Changing a minibinder against a Brevibacillus peroxiredoxin

The target was a thioredoxin-dependent peroxiredoxin from Brevibacillus.

Target sequence: MLKVGTEAPAFIATSTKGPVDLKNYLGKNHIVLIFYPGDDTPVCTKQLCAIQDNYASIEQADTVVFGVNPGEMGKKQSFAERFGYDFPLIVDSNESIRSAYDVGKIFGLFFQQRIVYIIGKDKKIMYAKKGNPPVSELLSVIAQYS

Starting binder sequence: SEKEEDKIEDKLMKIAFKRFLKKLKKEGLEPGKKEYMWFVDEMLDIIMKYFDKYEEIDEEELDKFVDKEVDKLYKKIKKRILKRLNQ

In silico complex, binder last:
């Protein structure tokens, strides 16, 4: 897991909302990256639905959100459509984004760890936590540094 | 350390998964890919919440906790397996 104060790695990837180039947001927005174990699983669904339920507040805080997982685009599209996610789910098919962000695997290399990062407007990691933190915690951290 | 926490977490997940598979085998059931992913996703969240709640870990209490939570999650997933097979 990258430490707070580390320069956030840039990337270009495809997503459920089209191509994403992180450089378009670095230095302009707060950026929430959600690394999750698998598309359309119970806890991942709860986590991403909590983001969607608070999406207006997140946008008002000048913040963009991306989910990151190596799963196939078709499955991600179905997942996002079924639950109405307005934020992109990135296809990390070669796992280069996970590797650059020092996101490990659990259960012998079969499953990506669940990690949430917030990137500040200084282009550095300002928050890093394993698990599924409440969205209120994420918003509080963003407000502290805005 | 983060590496020590990752090792403990991985060990517990392996123990929990072995117990889950043993319960299925006893009842002649096999999980599909979705049931595997569901078990891992939920069990990982359960273990992480346990470590957030308790600062000191007793190995006997941890073993009892894992066994109890695997049994609960097994019952939930078994119901879905049986529903899938009956439809």
């Amino acid at each position: 897991m990258l430490k707070v104060g580390t320069e956030a790695p840039a990337f270009i990837a495809t997503s459920t909302k089209g191509p994403v180039d992180l450089k378009n947001y670095l230095g302009k927005n707060h950026i929430v990256l959600i690394f999750y174990p698998g598309d359309d699983t119970p806890v991942c669904t709860k986590q991403l639905c909590a983001i969607q339920d608070n999406y207006a507040s997140i946008e008002q805080a000048d913040t963009v959100v991306f989910g990151v997982n190596p799963g196939e685009m078709g499955k991600k599209q179905s997942f996002a459509e079924r639950f109405g996610y307005d934020f992109p789910l990135i296809v990390d098919s070669n796992e280069s984004i996970r590797s650059a962000y020092d996101v490990g695997k659990i259960f012998g290399l079969f499953f990506q760890q669940r990690i949430v990062y917030i990137i500040g407007k200084d282009k550095k990691i300002m928050y890093a936590k394993k698990g599924n933190p409440p969205v209120s915690e994420l918003l509080s951290v963003i407000a502290q540094y805005s | 350390s983060e590496k020590e926490e990752d090792k403990i977490e991985d060990k517990l997940m392996k123990i929990a998964f072995k117990r889950f598979l043993k319960k299925l085998k006893k009842e002649g059931l096999e999980p599909g890919k979705k049931e595997y992913m569901w078990f891992v996703d939920e069990m990982l969240d359960i273990i992480m919440k346990y470590f957030d709640k308790y600062e000191e870990i007793d190995e006997e209490e941890l073993d009892k906790f894992v066994d109890k939570e695997v049994d609960k999650l097994y019952k939930k997933i078994k119901k879905r397996i049986l529903k899938r097979l009956n439809q």

All structures and binding effects here were predicted from computer-modelled interfaces, not measured.

Step 1. The binder received asparagine in place of Asp41 and threonine in place of Glu42, both in helix 2. Asp41 had hydrogen-bonded to the target's Thr41 and the backbone of Val43 and Cys44, and formed a salt bridge with Arg114; Glu42 had rested against Pro42 and Val43. The variant was predicted to bind far worse and could not be placed reliably. Asparagine resembles aspartate but lacks its charge, which probably mattered here.

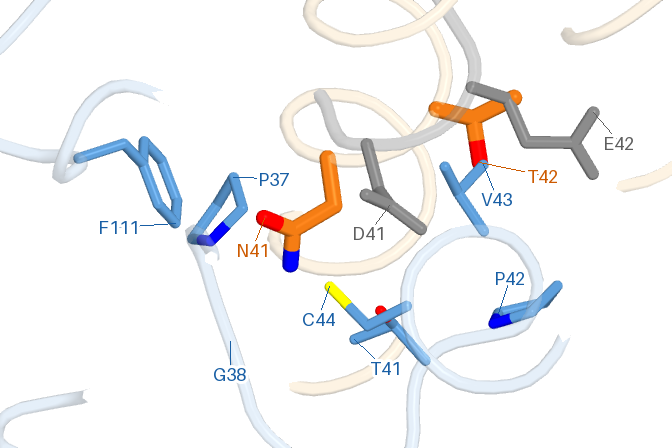
Asn41 and Thr42 near the target's Thr41, Pro42, Val43 and Cys44, with old side chains gray, new ones orange and target residues blue. Throughout, dashed lines are the polar contacts of just the one model drawn; the text goes by what most predictions agree on, which may be fewer bonds.

Step 2. Helix 1 took arginine in place of Glu5, glutamine in place of Asp6 and arginine in place of Glu9. Glu5 had no stable partner, while the other two formed salt bridges with the target's Lys130. Binding was predicted to weaken, and the binder's position became uncertain. Turning an acidic patch positive probably repelled that lysine.

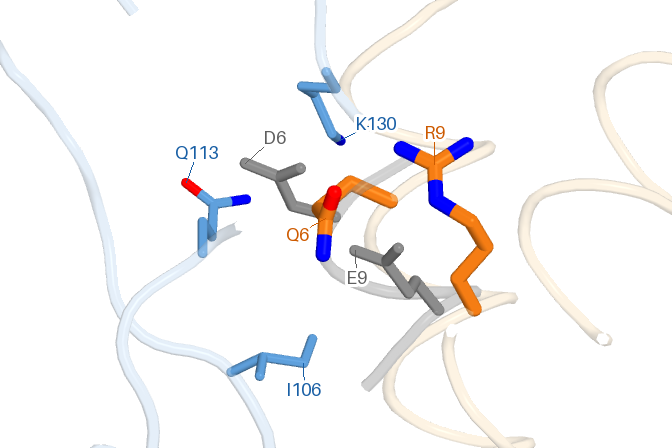
Gln6 and Arg9, laid onto the earlier pose, near the target's Ile106, Gln113 and Lys130.

Step 3. Phenylalanine went in place of Trp38, which had leaned on the target's Pro42, and methionine in place of Asp41. The pair was predicted to weaken binding greatly, leaving no dependable arrangement. Methionine could replace neither aspartate's hydrogen bonds nor its salt bridge, a likely cost whatever the smaller ring contributed.

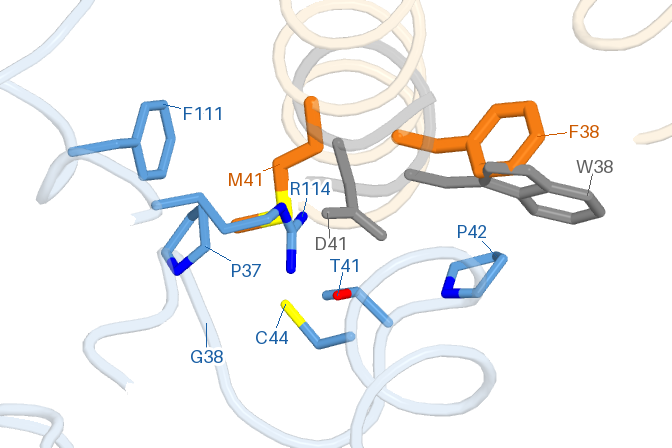
Met41 and Phe38 near the target's Thr41, Pro42, Cys44 and Arg114.

Step 4. This step put glutamine in place of Glu42, beside the target's Pro42 and Val43, and aspartate in place of Met48, which had lain against Lys130. The design was predicted to bind better and became the baseline. Gln42 kept both neighbours, Asp48 met Gly131, and the binder's Tyr36 gained contact with Phe107 and Phe111. A neutral amide may have suited the nonpolar neighbours, or an acid the nearby lysine; the changes were not tested separately.

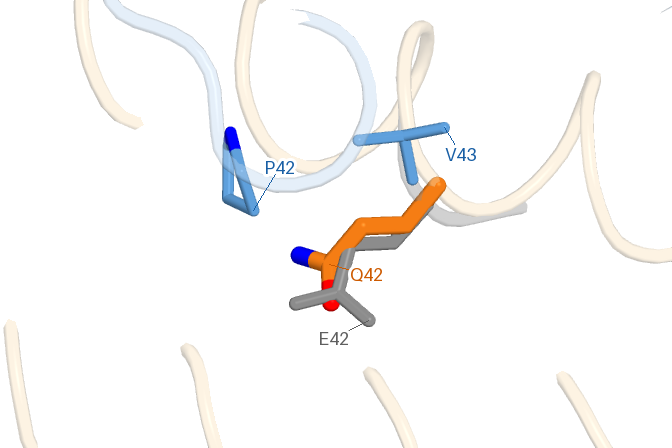
Gln42 beside the target's Pro42 and Val43.

Step 5. Next came glutamine in place of Glu2, which had touched the target's Met1, and lysine in place of Asp41, then also making a backbone hydrogen bond with Arg114. Predicted binding was much weaker, with no trustworthy placement. Lysine probably clashed electrostatically with Arg114, and it could not accept hydrogen bonds from backbone NH groups.

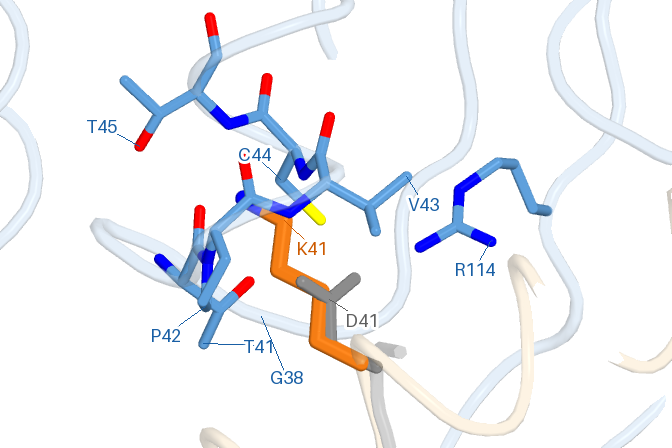
Lys41, laid onto the earlier pose, near the target's Thr41, Val43, Cys44 and Arg114.

Step 6. The changes were alanine in place of Asp10, by now only grazing the target's Ile106 and Phe107, and isoleucine in place of Leu44, which had contacted Ile106. Together they were predicted to strengthen binding, and both were carried forward. Ile44 reached Pro37 as well as Ile106, while Ala10 just brushed Ile106. The binder's Met13 regained Phe107, and Asp48 met Lys130. Isoleucine's branching may have fitted better, and removing a charge beside hydrophobic residues may also have helped.

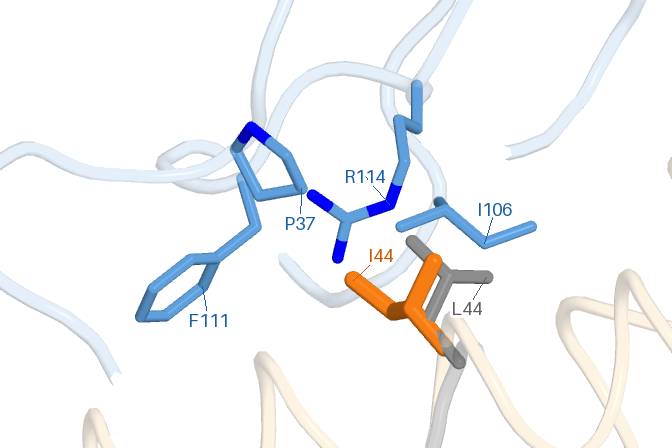
Ile44 among the target's Pro37, Ile106, Phe111 and Arg114.

Step 7. Methionine was tried in place of both Glu9 and Lys14, with tyrosine in place of Asp45. The old residues had, respectively, paired with the target's Lys130, skimmed Phe107 and rested on Val43. This variant was predicted to bind far worse, and its position was unresolved. The missing salt bridge or the bulky ring could each have been responsible.

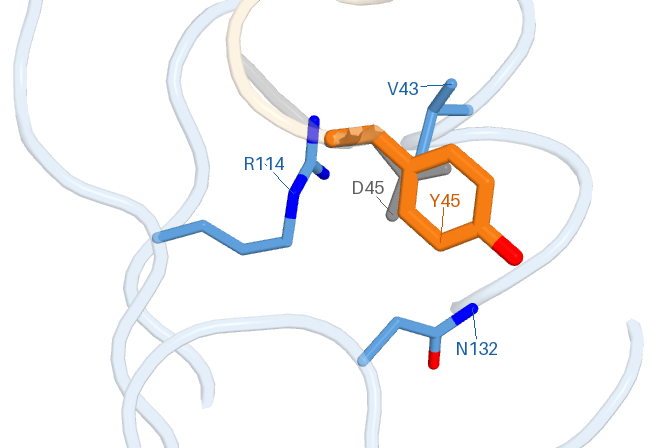
Tyr45 near the target's Val43, Arg114 and Asn132.

Step 8. Tyrosine went in place of Glu5, at the edge of the target's Lys130, and in place of Asp41, with its bonds to Thr41, Val43, Cys44 and Arg114. The prediction was for much weaker binding, without a credible fit. A large neutral ring probably could not occupy the compact polar site around residue 41 of the binder.

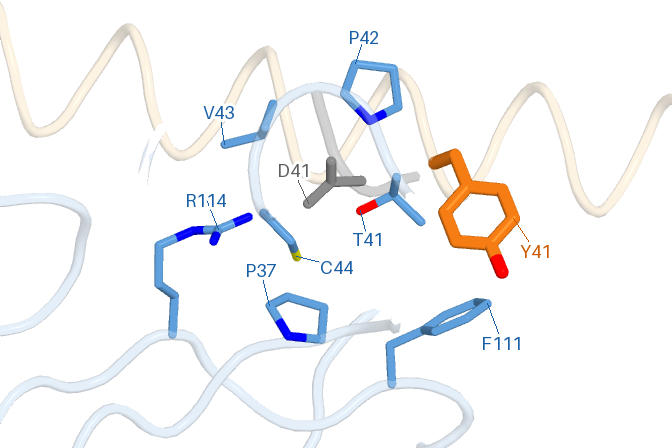
Tyr41 near the target's Thr41, Val43, Cys44 and Arg114.

Step 9. The binder took aspartate in place of Glu9, a salt-bridge partner of the target's Lys130, and arginine in place of Gln42, which lay against Pro42 and Val43. These changes were predicted to weaken binding sharply. Yet both positions kept their partners, and the binder's Met13 added Ile106, so the contacts did not explain the loss. Extra positive charge facing an already basic surface was one possibility.

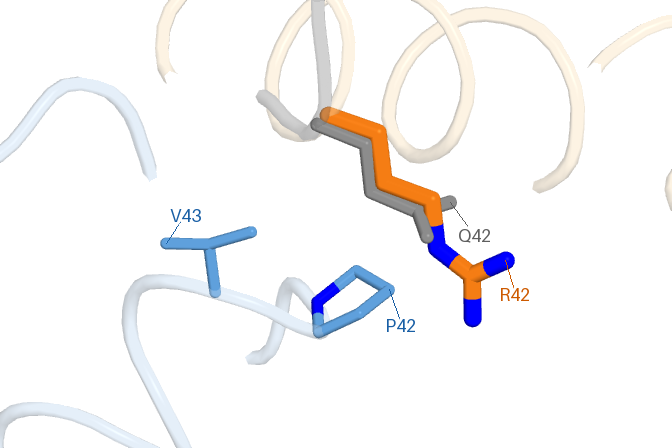
Arg42 beside the target's Pro42 and Val43.

Step 10. Tyrosine in place of Trp38, the neighbour of the target's Pro42, accompanied glutamate in place of Asp41, the partner of Arg114. The result was predicted to bind far worse, and no reliable complex emerged. Glutamate kept the charge, but its extra carbon may have pushed the carboxylate out of hydrogen-bonding position.

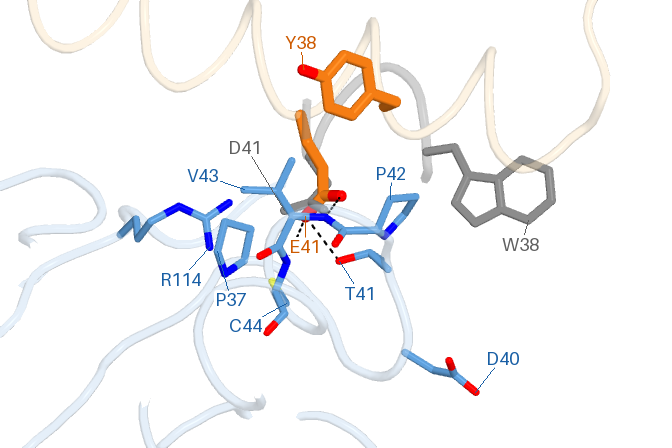
Glu41 and Tyr38 near the target's Thr41, Pro42, Cys44 and Arg114.

Step 11. Leucine was introduced in place of Tyr36, which had met the target's Phe107 and Phe111, and in place of Asp48, next to Lys130 and Gly131. Binding was predicted to weaken greatly. Leu36 found no lasting partner, and Leu48 kept only Lys130. Although the binder's Met13 gained Ile106, its Val40 lost Phe107 and its Asp6 lost a hydrogen bond to Gln113. Removing the ring probably loosened the aromatic cluster, though losing the acid may have contributed.

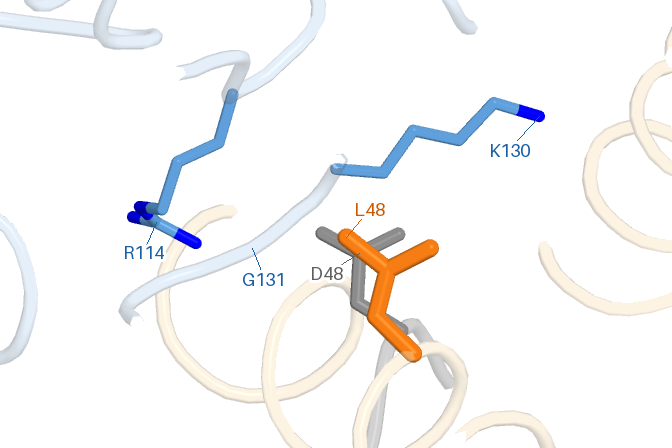
Leu48 near the target's Arg114, Lys130 and Gly131.

Step 12. This variant had methionine in place of Pro31, a loop residue without regular target contact, and glutamine in place of Trp38, which had covered the target's Pro42. It was predicted to bind worse. Met31 stayed uninvolved, Gln38 still touched Pro42, and the binder's Met13 reached Ile106. An amide probably covered proline less well than a broad ring, although the loop change could also have mattered.

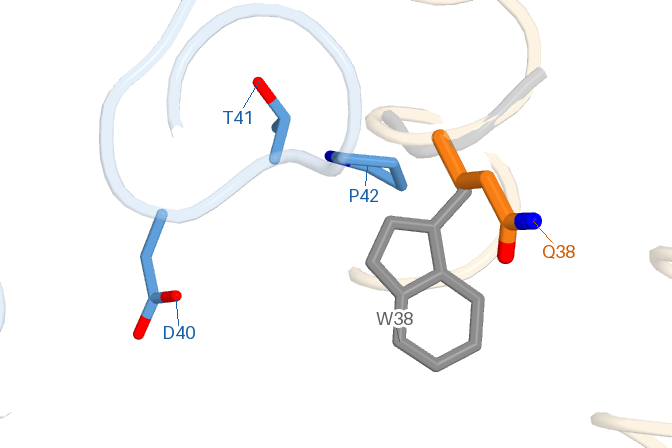
Gln38 near the target's Asp40, Thr41 and Pro42.

Step 13. Asparagine went in place of Lys14, in light contact with the target's Phe107, and glutamate again in place of the hydrogen-bonded Asp41. Far weaker binding was predicted, with the placement in doubt. Glutamate had now fared badly alongside different changes, suggesting that this site selected for length as well as charge.

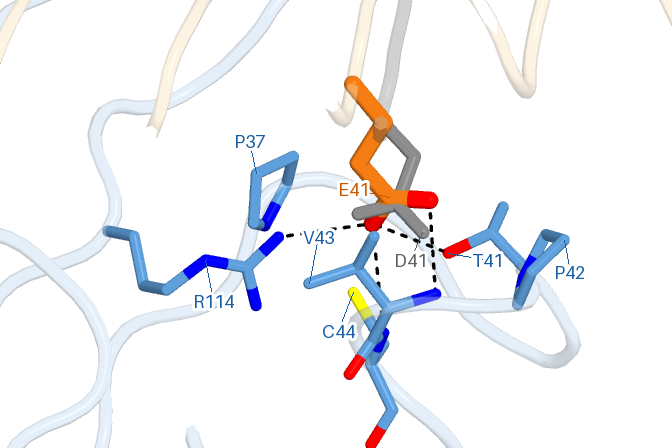
Glu41 near the target's Thr41, Val43, Cys44 and Arg114.

Step 14. The step paired tyrosine in place of Phe17, which had sat against the target's Phe107, with glycine in place of Asp52, which had formed a salt bridge with Lys129. The design was predicted to bind much worse. Tyr17 retained Phe107 and the binder's Glu9 gained Ile106, but Gly52 had no persistent contact. Glycine removed the salt bridge and may have destabilized helix 2; a cost from tyrosine's hydroxyl could not be excluded.

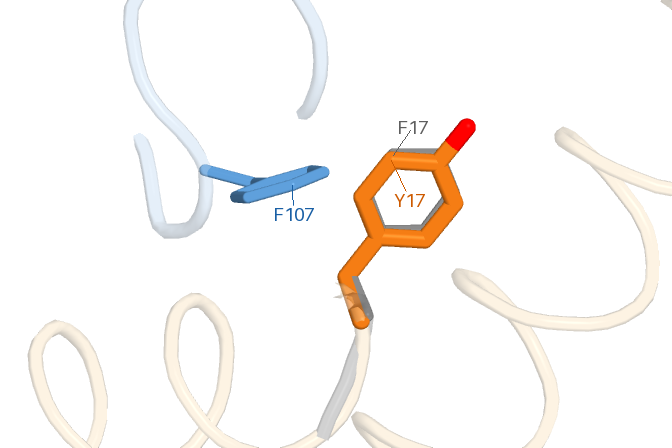
Tyr17 beside the target's Phe107.

Step 15. Tyrosine in place of Met13, which had touched the target's Phe107, came with alanine in place of Ile44, which had spanned Pro37 and Ile106. They were predicted to weaken binding severely. Tyr13 contacted Ile106 and Phe107, but Ala44 scarcely reached Ile106. The binder's Trp38 gained Thr41, while its Asp6 lost Gln113, Tyr36 lost Phe107 and Asp41 lost its bond to the Cys44 backbone. Adding bulk in one spot and a gap in another probably shifted the helices.

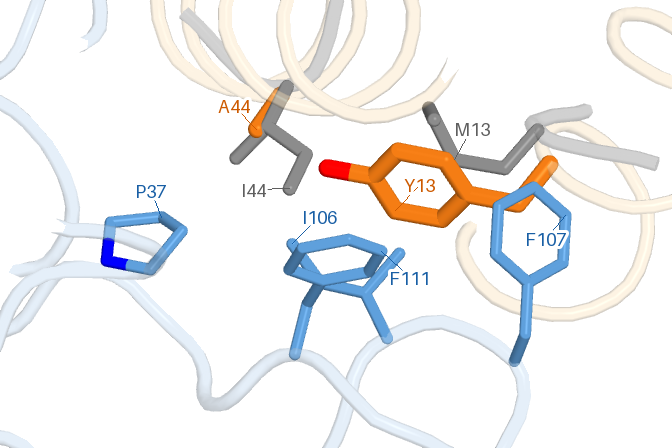
Ala44 and Tyr13 near the target's Pro37, Ile106, Phe107 and Phe111.

Step 16. The binder received arginine in place of Ala10, tyrosine in place of Met37 and lysine in place of Tyr54. Ala10 had brushed the target's Ile106, Met37 had contacted Thr41 and Phe111, and Tyr54 had no stable partner. Predicted to bind better, this became the baseline. Arg10 lay against Ile106, Tyr37 kept methionine's partners, and Lys54 remained uninvolved. The binder's Glu5 gained a salt bridge with Lys130, Met13 gained Ile106 and Asp41 gained Pro42, while Gln42 lost Val43. Arginine's long stem and tyrosine's ring plausibly covered more nonpolar surface, though no change could be credited alone.

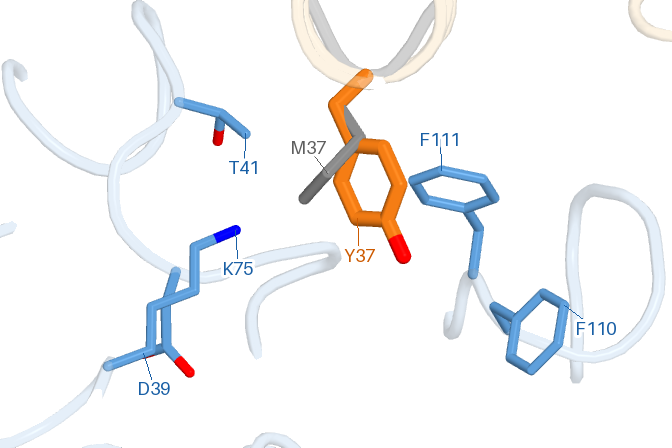
Tyr37 near the target's Thr41, Phe110 and Phe111.

Step 17. Aspartate went in place of Glu2, against the target's Met1, and methionine in place of Glu5, now paired with Lys130. The variant was predicted to bind about equally well, and the baseline stayed. Both new residues only skimmed those partners. The binder's Asp6 and Glu9 probably made Glu5's salt bridge dispensable.

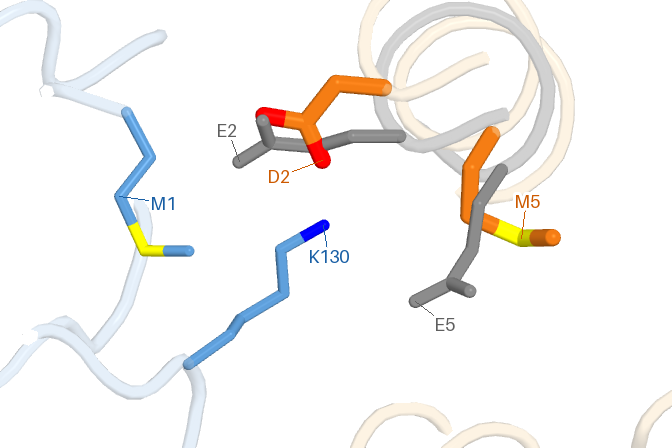
Asp2 and Met5 near the target's Met1 and Lys130.

The best design came from step 16 and carried Arg10, Tyr37, Gln42, Ile44, Asp48 and Lys54. Its interface was modelled with confidence, and it was predicted to bind far better than the start.

Final binder sequence: SEKEEDKIERKLMKIAFKRFLKKLKKEGLEPGKKEYYWFVDQMIDIIDKYFDKKEEIDEEELDKFVDKEVDKLYKKIKKRILKRLNQ

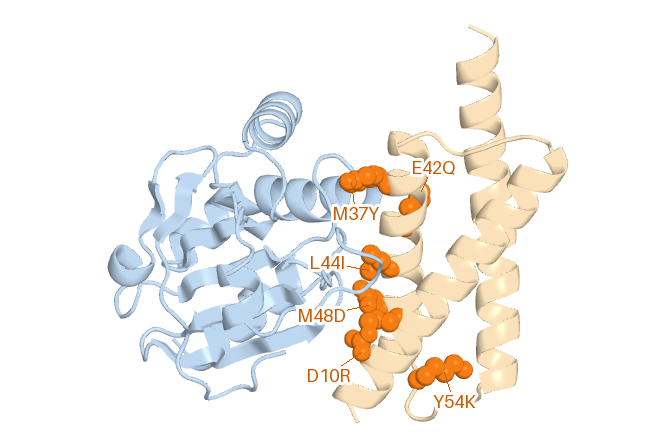
The whole final complex, with the target pale blue, the binder pale orange and side chains that differ from the start as orange spheres.

Above all, the predictions favored aspartate at binder position 41, bonding with the target's Thr41, the Val43 and Cys44 backbone, and Arg114. Every variant replacing it, even with asparagine or glutamate, was predicted to bind far worse, although each carried a second change.

Around that anchor, they favored hydrophobic cover: the binder's Met13, Phe17, Tyr36, Tyr37 and Val40 over the target's Ile106, Phe107 and Phe111, Ile44 between Pro37 and Ile106, and Trp38 on Pro42. Neutral glutamine at binder position 42 and a long side chain at 10 also accompanied gains. Facing the target's Lys129 and Lys130, they favored acids at binder positions 6, 9, 48 and 52, while 2 and 5 appeared tolerant.

The changes to avoid, judging from these combined trials, were positive charge facing the target's Lys130 or Arg114, smaller side chains at binder positions 36, 38 and 44, and glycine in place of Asp52.